The target is an acylphosphatase from Microbacterium: MTSRRVRVHGRVQAVGYRWFTRNVAEAHHVTGWVRNRRDGTVEAELHGAAEDVDAVLAELRRGPEHARVDSIDVAAIDEATAVDFEFRPTI

The starting design is a 66-residue minibinder: MNKISKKEFKELVEEALKKAKNKKERKKYFNKILKKLSPENADLFIDLYEEGKSFREIAEAVAKRF

The two are predicted to dock like this:
């Protein structure tokens, strides 16, 4: 099991990115959360098997049809557990 | 572009308000509704939901964008 903190840069807000992220995470059995940041980025926490988290990251680099993903920052974090994949408030 | 008409959206919201009695059912209707919205309206829905707005308040705000 692997836990990652993610920050997505680009035109990634108001394009359905958070809904896309939850759908992809659930399809790969990855738990965690996603939120908008006031700096215009999308932030997420991903928890799951390493291969599943890697699959989610590949999808996040592609993004939904109307997004432009310029870069993604990925950091390993201490292992966390979650029971589902949630939206969180913008900060 | 929303995948349903304004009338269809309002009907789905009223069904959700009547039938979703617990967190699991609310998530089911949340997903059902978001699948039918444009990306921009889905984002607005999520924003208002996370701000603590009621389902009715969110539906009214989103309906104005049809």
């Amino acid at each position: 099991m692997t836990s990652r903190r993610v920050r997505v840069h680009g035109r990634v807000q108001a394009v359905g990115y958070r809904w896309f992220t939850r759908n992809v995470a659930e399809a790969h059995h990855v738990t965690g959360w996603v939120r908008n940041r006031r700096d215009g980025t999308v932030e997420a926490e991903l928890h799951g098997a390493a291969e599943d988290v890697d699959a989610v990251l590949a999808e996040l680099r592609r993004g939904p049809e109307h997004a432009r993903v310029d870069s993604i920052d990925v950091a390993a974090i201490d292992e966390a557990t979650a029971v589902d994949f949630e939206f969180r408030p913008t900060i | 572009m929303n995948k349903i008409s304004k009338k269809e959206f309002k009907e789905l919201v009223e069904e959700a308000l009547k039938k979703a009695k617990n967190k699991k059912e609310r998530k089911k209707y949340f997903n059902k509704i978001l699948k039918k919205l444009s990306p921009e309206n889905a984002d607005l829905f999520i924003d208002l939901y996370e701000e603590g707005k009621s389902f009715r308040e969110i539906a009214e705000a989103v309906a104005k964008r049809f």

The site on the target comprises a loop carrying Ala14, Val15 and Gly16, a helix presenting Arg18, Trp19, Arg22 and Glu26, and a C-terminal loop around Phe87. The binder faces it with Lys27, Phe30, Asn31 and Leu34 from helix 2, and Pro39, Asp43, Ile46, Asp47 and Glu50 from helix 3. All structures and binding outcomes here are computed, and none has been checked by experiment.

If you try Lys35Tyr in the binder's helix 2, what outcome do you anticipate? The prediction is a decline. Lys35 only grazes the target's Trp19, whereas tyrosine rests against it and hydrogen-bonds to target Glu26. But among other shifts, the binder's Lys27 loses its salt bridge to that glutamate, and its Asn31 and Pro39 lose their packing. The ring may cost its neighbours more than it gains, and the starting design remains the running best.

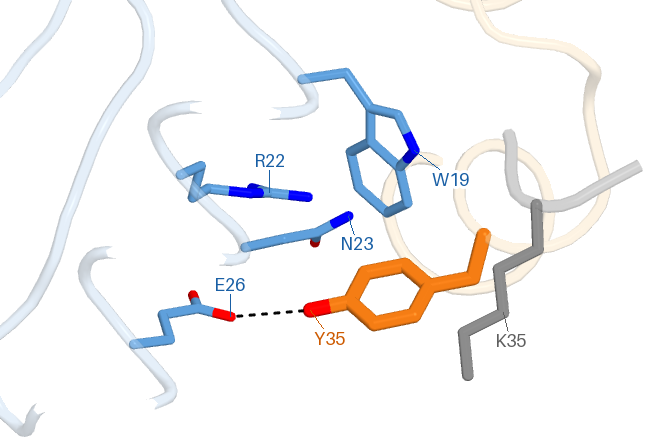
Lys35Tyr beside target Trp19 and Glu26, with the old side chain gray, the new one orange and target residues blue. In every panel, a dashed line is a polar contact in that particular model; the text follows the consensus of the predictions, so the two can differ.

True or false: the Asp43Asn design is predicted to bind less tightly than the running best? True, and by a wide margin. The binder's Asp43 hydrogen-bonds to the backbone of target Ala14, Val15 and Gly16 and forms a salt bridge with target Arg18. With asparagine, no reliable complex emerges. Since the two side chains are nearly the same size, the charged carboxylate is probably what this loop needs.

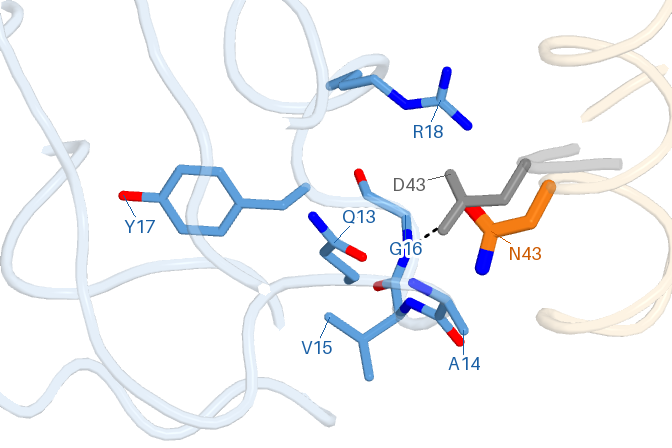
Asp43Asn with the target stretch from Gln13 to Arg18.

Would swapping the running best for the Glu40Ile design improve our hit? No, it is a predicted setback. Glu40, in binder helix 3, skims target Ala14, and isoleucine merely skims target Val15, Gly16 and His66 instead. The binder gains packing at Leu34 and Lys35 but loses it at Asn31 and Pro39, along with the Lys27 salt bridge. A hydrophobic group at this edge seems to find little to bury itself against.

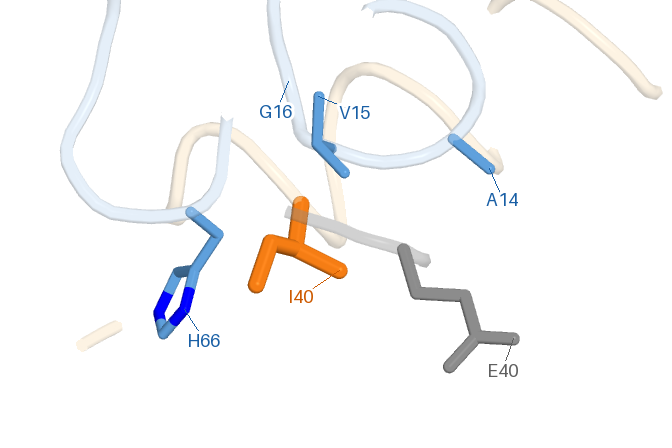
Glu40Ile near target Ala14, Val15, Gly16 and His66.

How would Asn31Glu, Asp43Thr and Asp47Glu together change the binder's engagement? They greatly weaken it in the prediction. The original residues reach the target's Trp19 and Arg22, its Ala14 loop and its Arg18, while the new design has no dependable placement. Losing the Asp43 carboxylate is a natural suspect, but this design cannot separate the three mutations.

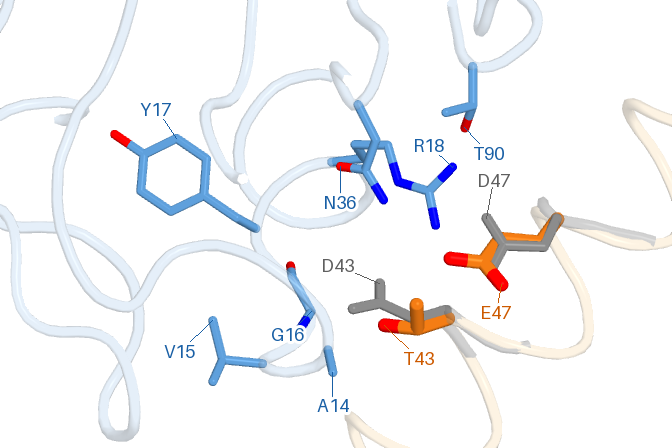
Asp43Thr and Asp47Glu, laid onto the earlier design's pose, near target Ala14 to Arg18.

Is Lys35Ser harmful or helpful to the complex? Helpful, by the computed outcome. Lysine and serine both make only glancing contact with target Trp19, so the contacts do not explain the gain. Given the tyrosine result, a small residue may simply sit more easily here. Lys35Ser is carried forward into the running best.

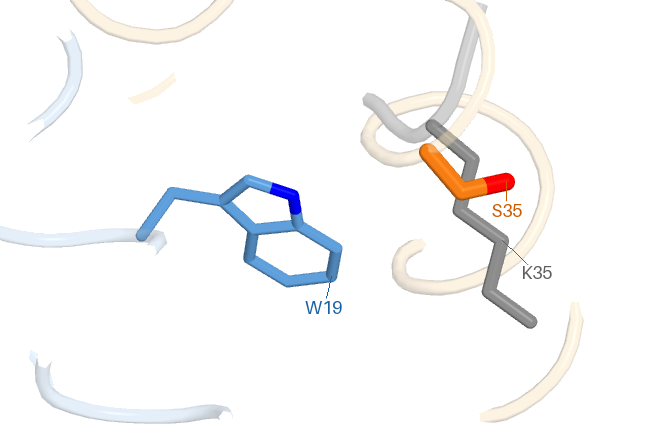
Lys35Ser next to target Trp19.

How would you describe the impact of Asn31Asp on predicted binding? Negligible, most likely. This helix 2 position keeps its contact with target Trp19, and its hydrogen bond to target Arg22 becomes a salt bridge. However, the new negative charge also lies near target Glu26, so attraction and repulsion plausibly cancel. The binder keeps Asn31.

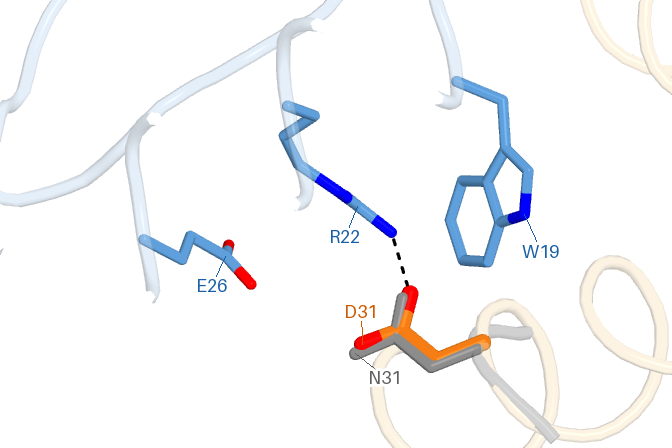
Asn31Asp among target Trp19, Arg22 and Glu26.

What would you anticipate from trying Asp43Thr alone? A steep decline in predicted binding. Aspartate ties the target's Ala14 loop and Arg18 to helix 3, and with threonine the binder cannot be placed with confidence. A short, branched, neutral side chain apparently replaces the carboxylate no better than asparagine does. This mutation would be enough to account for the earlier triple's decline.

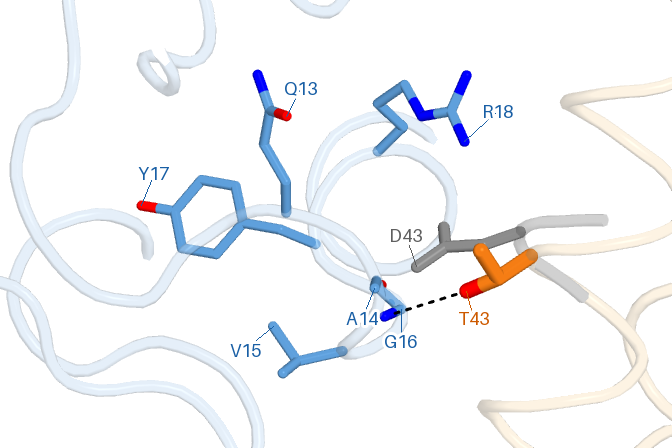
Asp43Thr facing target Ala14, Val15, Gly16 and Arg18.

True or false: combining Leu34Lys, Glu40Trp and Glu50Ile loosens predicted binding? True, severely, and no trustworthy bound arrangement appears. In the running best, Leu34 leans on target Trp19, Glu40 sits at the rim, and Glu50 lies along target Phe87, Arg88 and Pro89. Putting a charge in leucine's place could be costly, though any of the three may contribute.

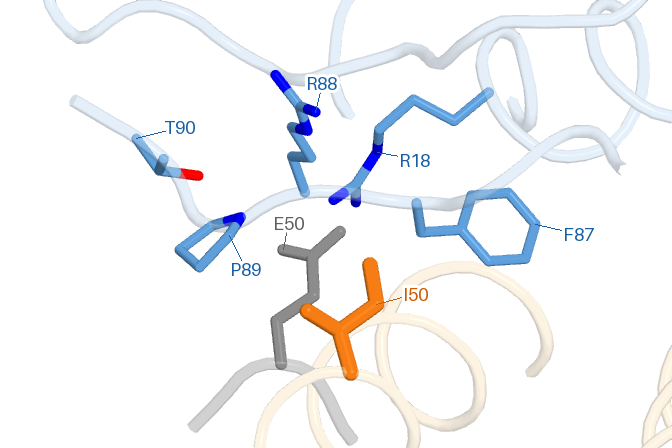
Glu50Ile, overlaid on the earlier design's pose, beside target Phe87, Arg88 and Pro89.

Would the Pro39His design be an upgrade on the running best? No, it is a major computed setback. Proline, near the start of binder helix 3, sits against target Val15, and histidine reaches target Gly16 and His66 as well. The wider contact does not explain the loss. Perhaps the larger ring fits this corner poorly, or proline helps to start the helix.

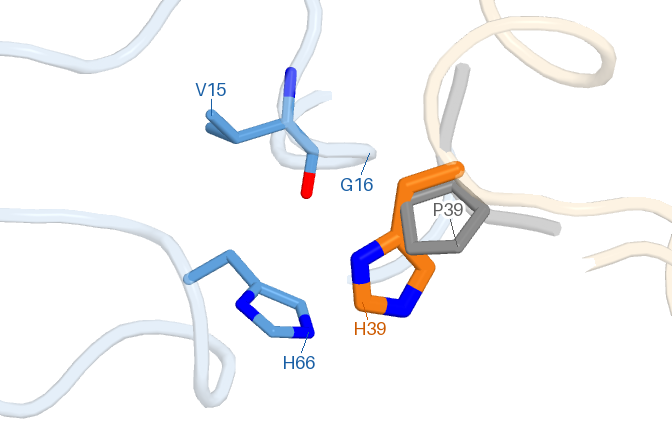
Pro39His with target Val15, Gly16 and His66.

How would Phe30Val, Pro39Ser and Asp47Glu alter engagement with the target? They leave modelled engagement about the same. Valine gives up phenylalanine's packing against target Arg22 and Phe87, and serine only brushes target Val15 and Gly16. Glu47, though, retains the salt bridge to target Arg18 and adds a hydrogen bond to target Thr90, while binder Lys23, Lys27 and Leu34 pick up contacts with the target's C-terminal loop. Gains may offset losses, and none of these mutations is kept.

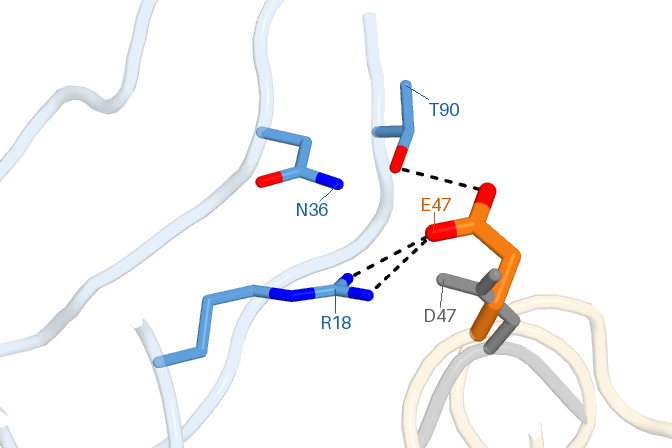
Asp47Glu near target Arg18, Asn36 and Thr90.

Does Leu34Tyr harm or help the complex? It is predicted to do great harm. The binder's leucine nestles against target Trp19, but with tyrosine there is no convincing docked structure. A rigid aromatic ring with a polar tip is probably a poor match for the space beside the tryptophan.

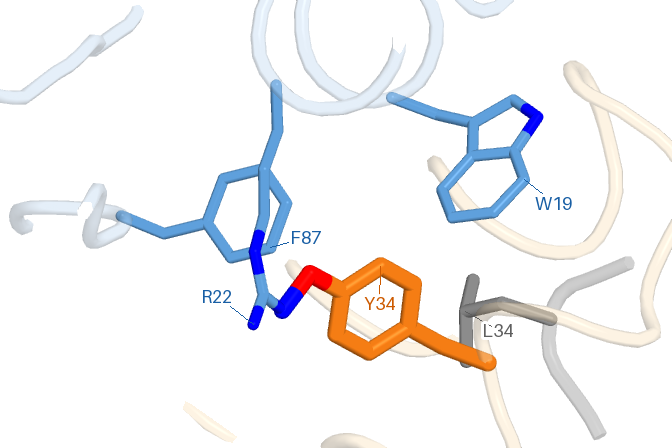
Leu34Tyr amid target Trp19, Arg22 and Phe87.

How would you rate the impact of Leu34Met on binding? Positive, according to the prediction. Methionine lies against target Trp19 just as leucine does, and the only other change is that binder Phe30 leaves target Arg22. The contacts offer no clear cause, but a flexible, unbranched hydrophobic chain may mould itself better to the indole ring. Met34 joins Ser35 in the running best.

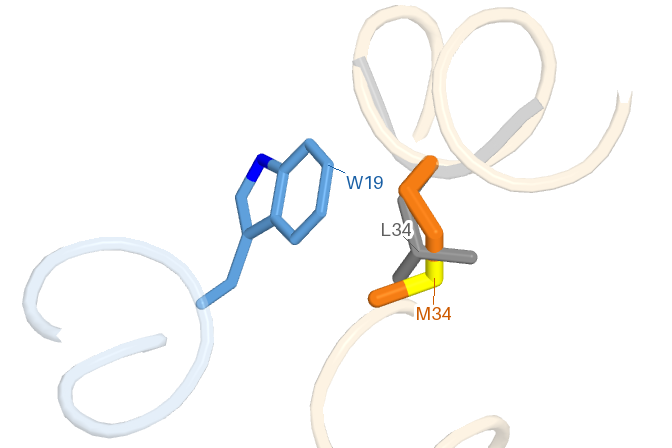
Leu34Met beside target Trp19.

If you try Glu40Ile, Asp43Asn and Ile46Tyr together, what do you expect? A large predicted decline, with no credible binding geometry. The binder's Ile46 normally sits among target Arg18, Trp19 and Phe87, where tyrosine may be too bulky. Yet each of the other mutations has already proved unfavorable alone, so we learn little about position 46 itself.

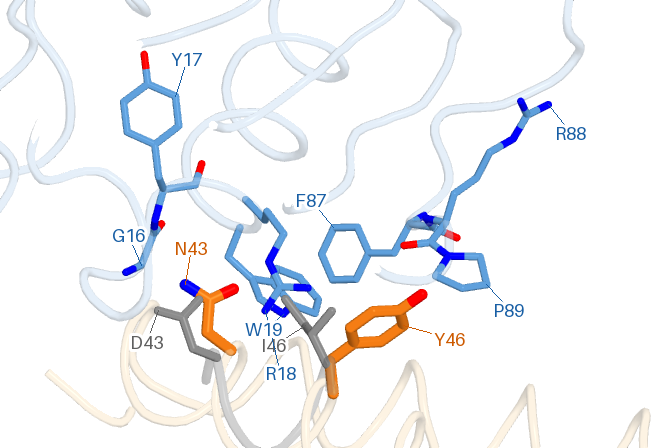
Asp43Asn and Ile46Tyr with target Gly16, Arg18, Trp19 and Phe87.

True or false: a design with Phe30Leu, Ile46Pro and Glu50Ser is expected to bind less tightly than the running best? True, far less tightly. Binder positions 30 and 50 both lose touch with target Phe87, and binder Asn31 lets go of target Trp19 and Arg22, although new contacts form elsewhere. Proline keeps isoleucine's neighbours, but it lacks a backbone NH and may distort helix 3. No single mutation can be blamed.

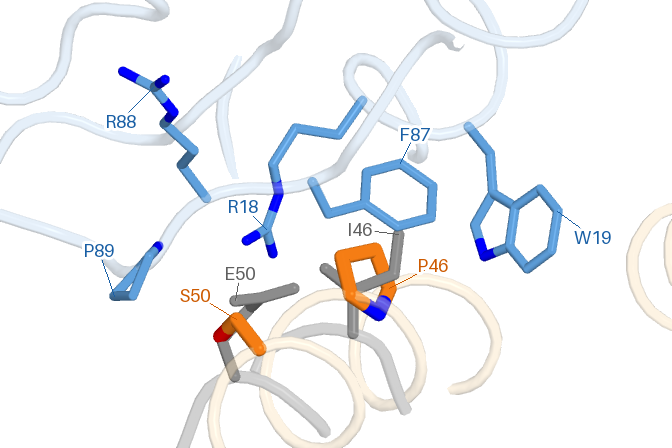
Glu50Ser and Ile46Pro near target Arg18, Trp19 and Phe87 to Pro89.

Would adopting Met34Trp, Pro39Phe and Ile46Trp improve our hit? No, the modelled setback is severe. The existing residues fit against target Val15, Arg18, Trp19 and Phe87, and with large aromatics in their places the binder's position becomes uncertain. Overcrowding is a reasonable guess, in line with the rings tried singly at positions 34 and 39.

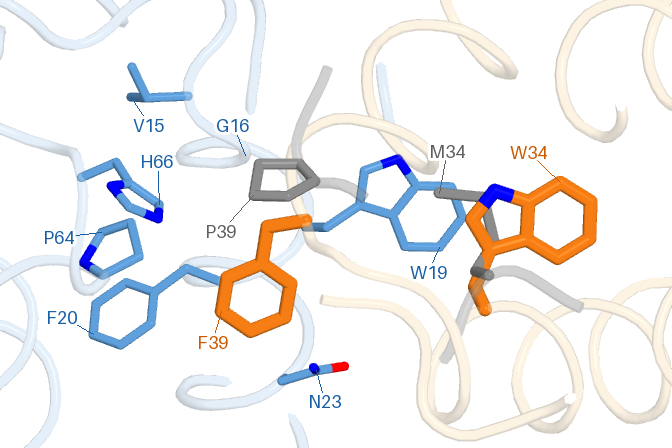
Pro39Phe and Met34Trp with target Val15, Trp19 and His66.

What would Asp47Phe do to the binder's engagement? It sharply weakens predicted engagement. This helix 3 aspartate forms a salt bridge with target Arg18, which phenylalanine scarcely reaches. The charge pair appears to matter, which fits the earlier neutral design in which glutamate preserves it.

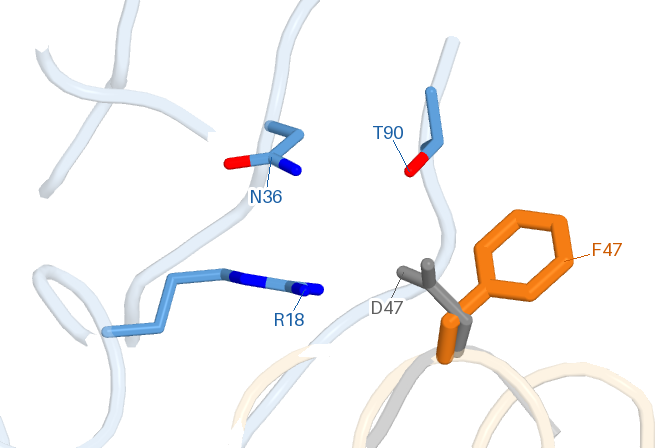
Asp47Phe beside target Arg18, Asn36 and Thr90.

Is the combination of Met34Arg, Glu40Gln and Asp47Asn harmful or helpful? Very harmful in the prediction, which yields no well-defined complex. Besides altering the rim at binder position 40, it puts a charge where methionine meets target Trp19 and neutralizes a partner of target Arg18. Either of those changes could be costly, but their shares are unknown.

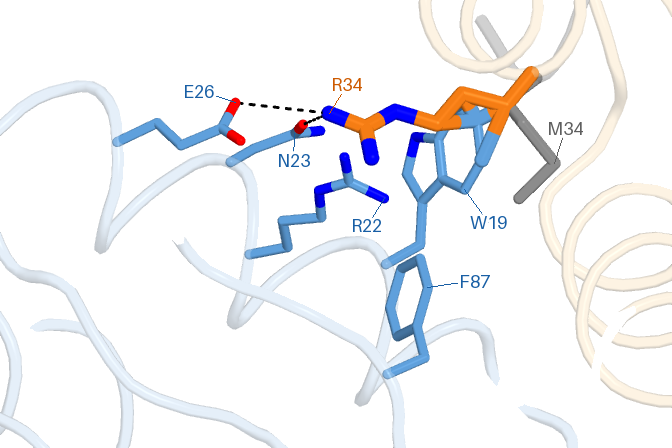
Met34Arg among target Trp19, Arg22, Glu26 and Phe87.

How would you describe the effect of Glu50Asp on computed binding? Probably negligible. The shorter acid still lies against target Phe87, Arg88 and Pro89, and neither version forms a salt bridge there. This part of helix 3 seems indifferent to a small change in reach, and the running best keeps Glu50.

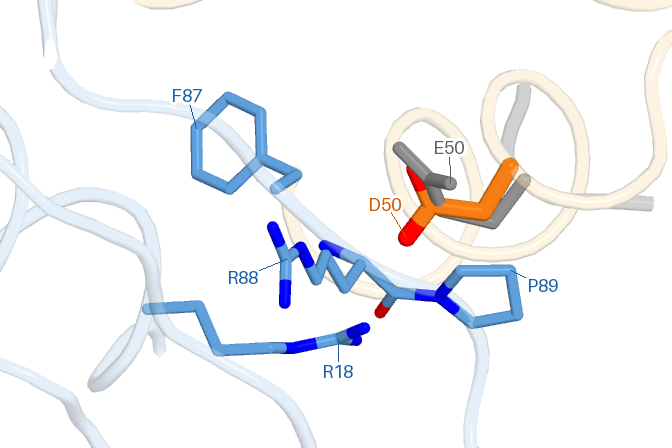
Glu50Asp alongside target Phe87, Arg88 and Pro89.

If you try Lys27Arg, Ala42Val and Ala61Ile, what outcome do you anticipate? A predicted improvement. Like lysine, the binder's Arg27 pairs with target Glu26 and sits near the like charge of target Arg22, but it also rests against that arginine and bridges to target Asp84 and Glu86, as binder Lys23 now does too. Its broad guanidinium group may suit this cluster of acids. Val42, in helix 3, reaches target Trp19 where alanine makes no lasting contact, and binder Asn31 moves its hydrogen bond from target Arg22 to that tryptophan. Position 61, in helix 4, stays out of the interface. The credit cannot be divided, and all three mutations are kept.

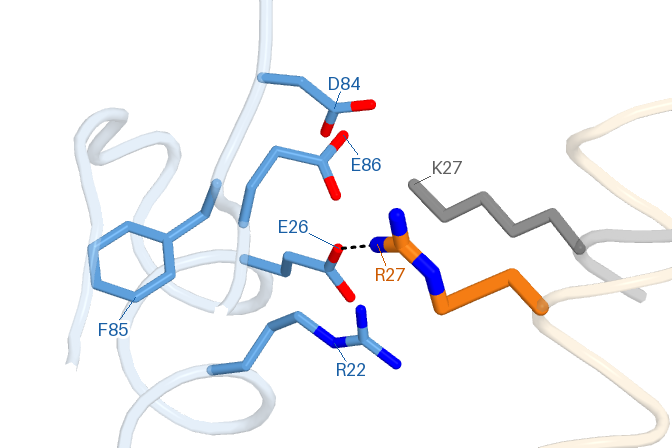
Lys27Arg with target Arg22, Glu26, Asp84 and Glu86.

The best design overall carries Lys27Arg, Leu34Met, Lys35Ser, Ala42Val and Ala61Ile. Its interface is confidently modelled, and it is predicted to be far better than the start.

Its sequence is: MNKISKKEFKELVEEALKKAKNKKERRKYFNKIMSKLSPENVDLFIDLYEEGKSFREIAEIVAKRF

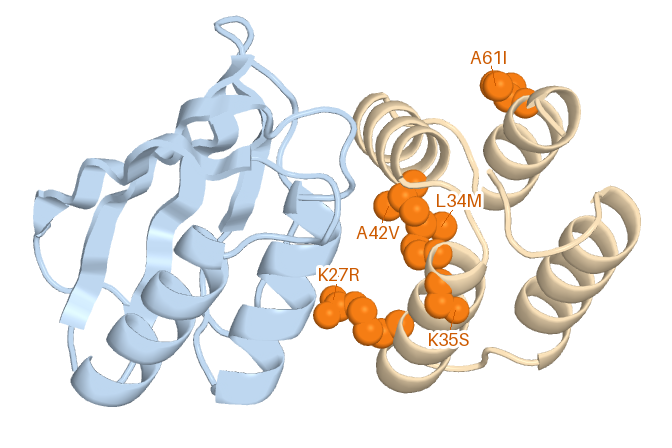
The whole final complex, with the target pale blue, the binder pale orange and side chains that differ from the start as orange spheres.

So what does this target want from a binder? The predictions most clearly favor aspartate at binder position 43, where it meets the backbone of target Ala14 to Gly16 and the charge of target Arg18. They also favor an acid at position 47 for that same arginine. Around target Trp19 and Phe87 they favor a closely fitted hydrophobic surface, with methionine preferred at binder position 34 and supported in the best design by Phe30, Val42 and Ile46.

At the binder's edges, the predictions favor serine at 35 and keeping proline at 39, and they accept asparagine or aspartate at 31 and either acid at 50. Positive side chains at 23 and 27 appear to complement the target's acidic patch, though that evidence comes from combined mutations. The changes to avoid are removing the charge at 43 or 47, putting bulky rings at 34, 35 or 39, placing isoleucine at 40 and, probably, introducing proline in the middle of helix 3.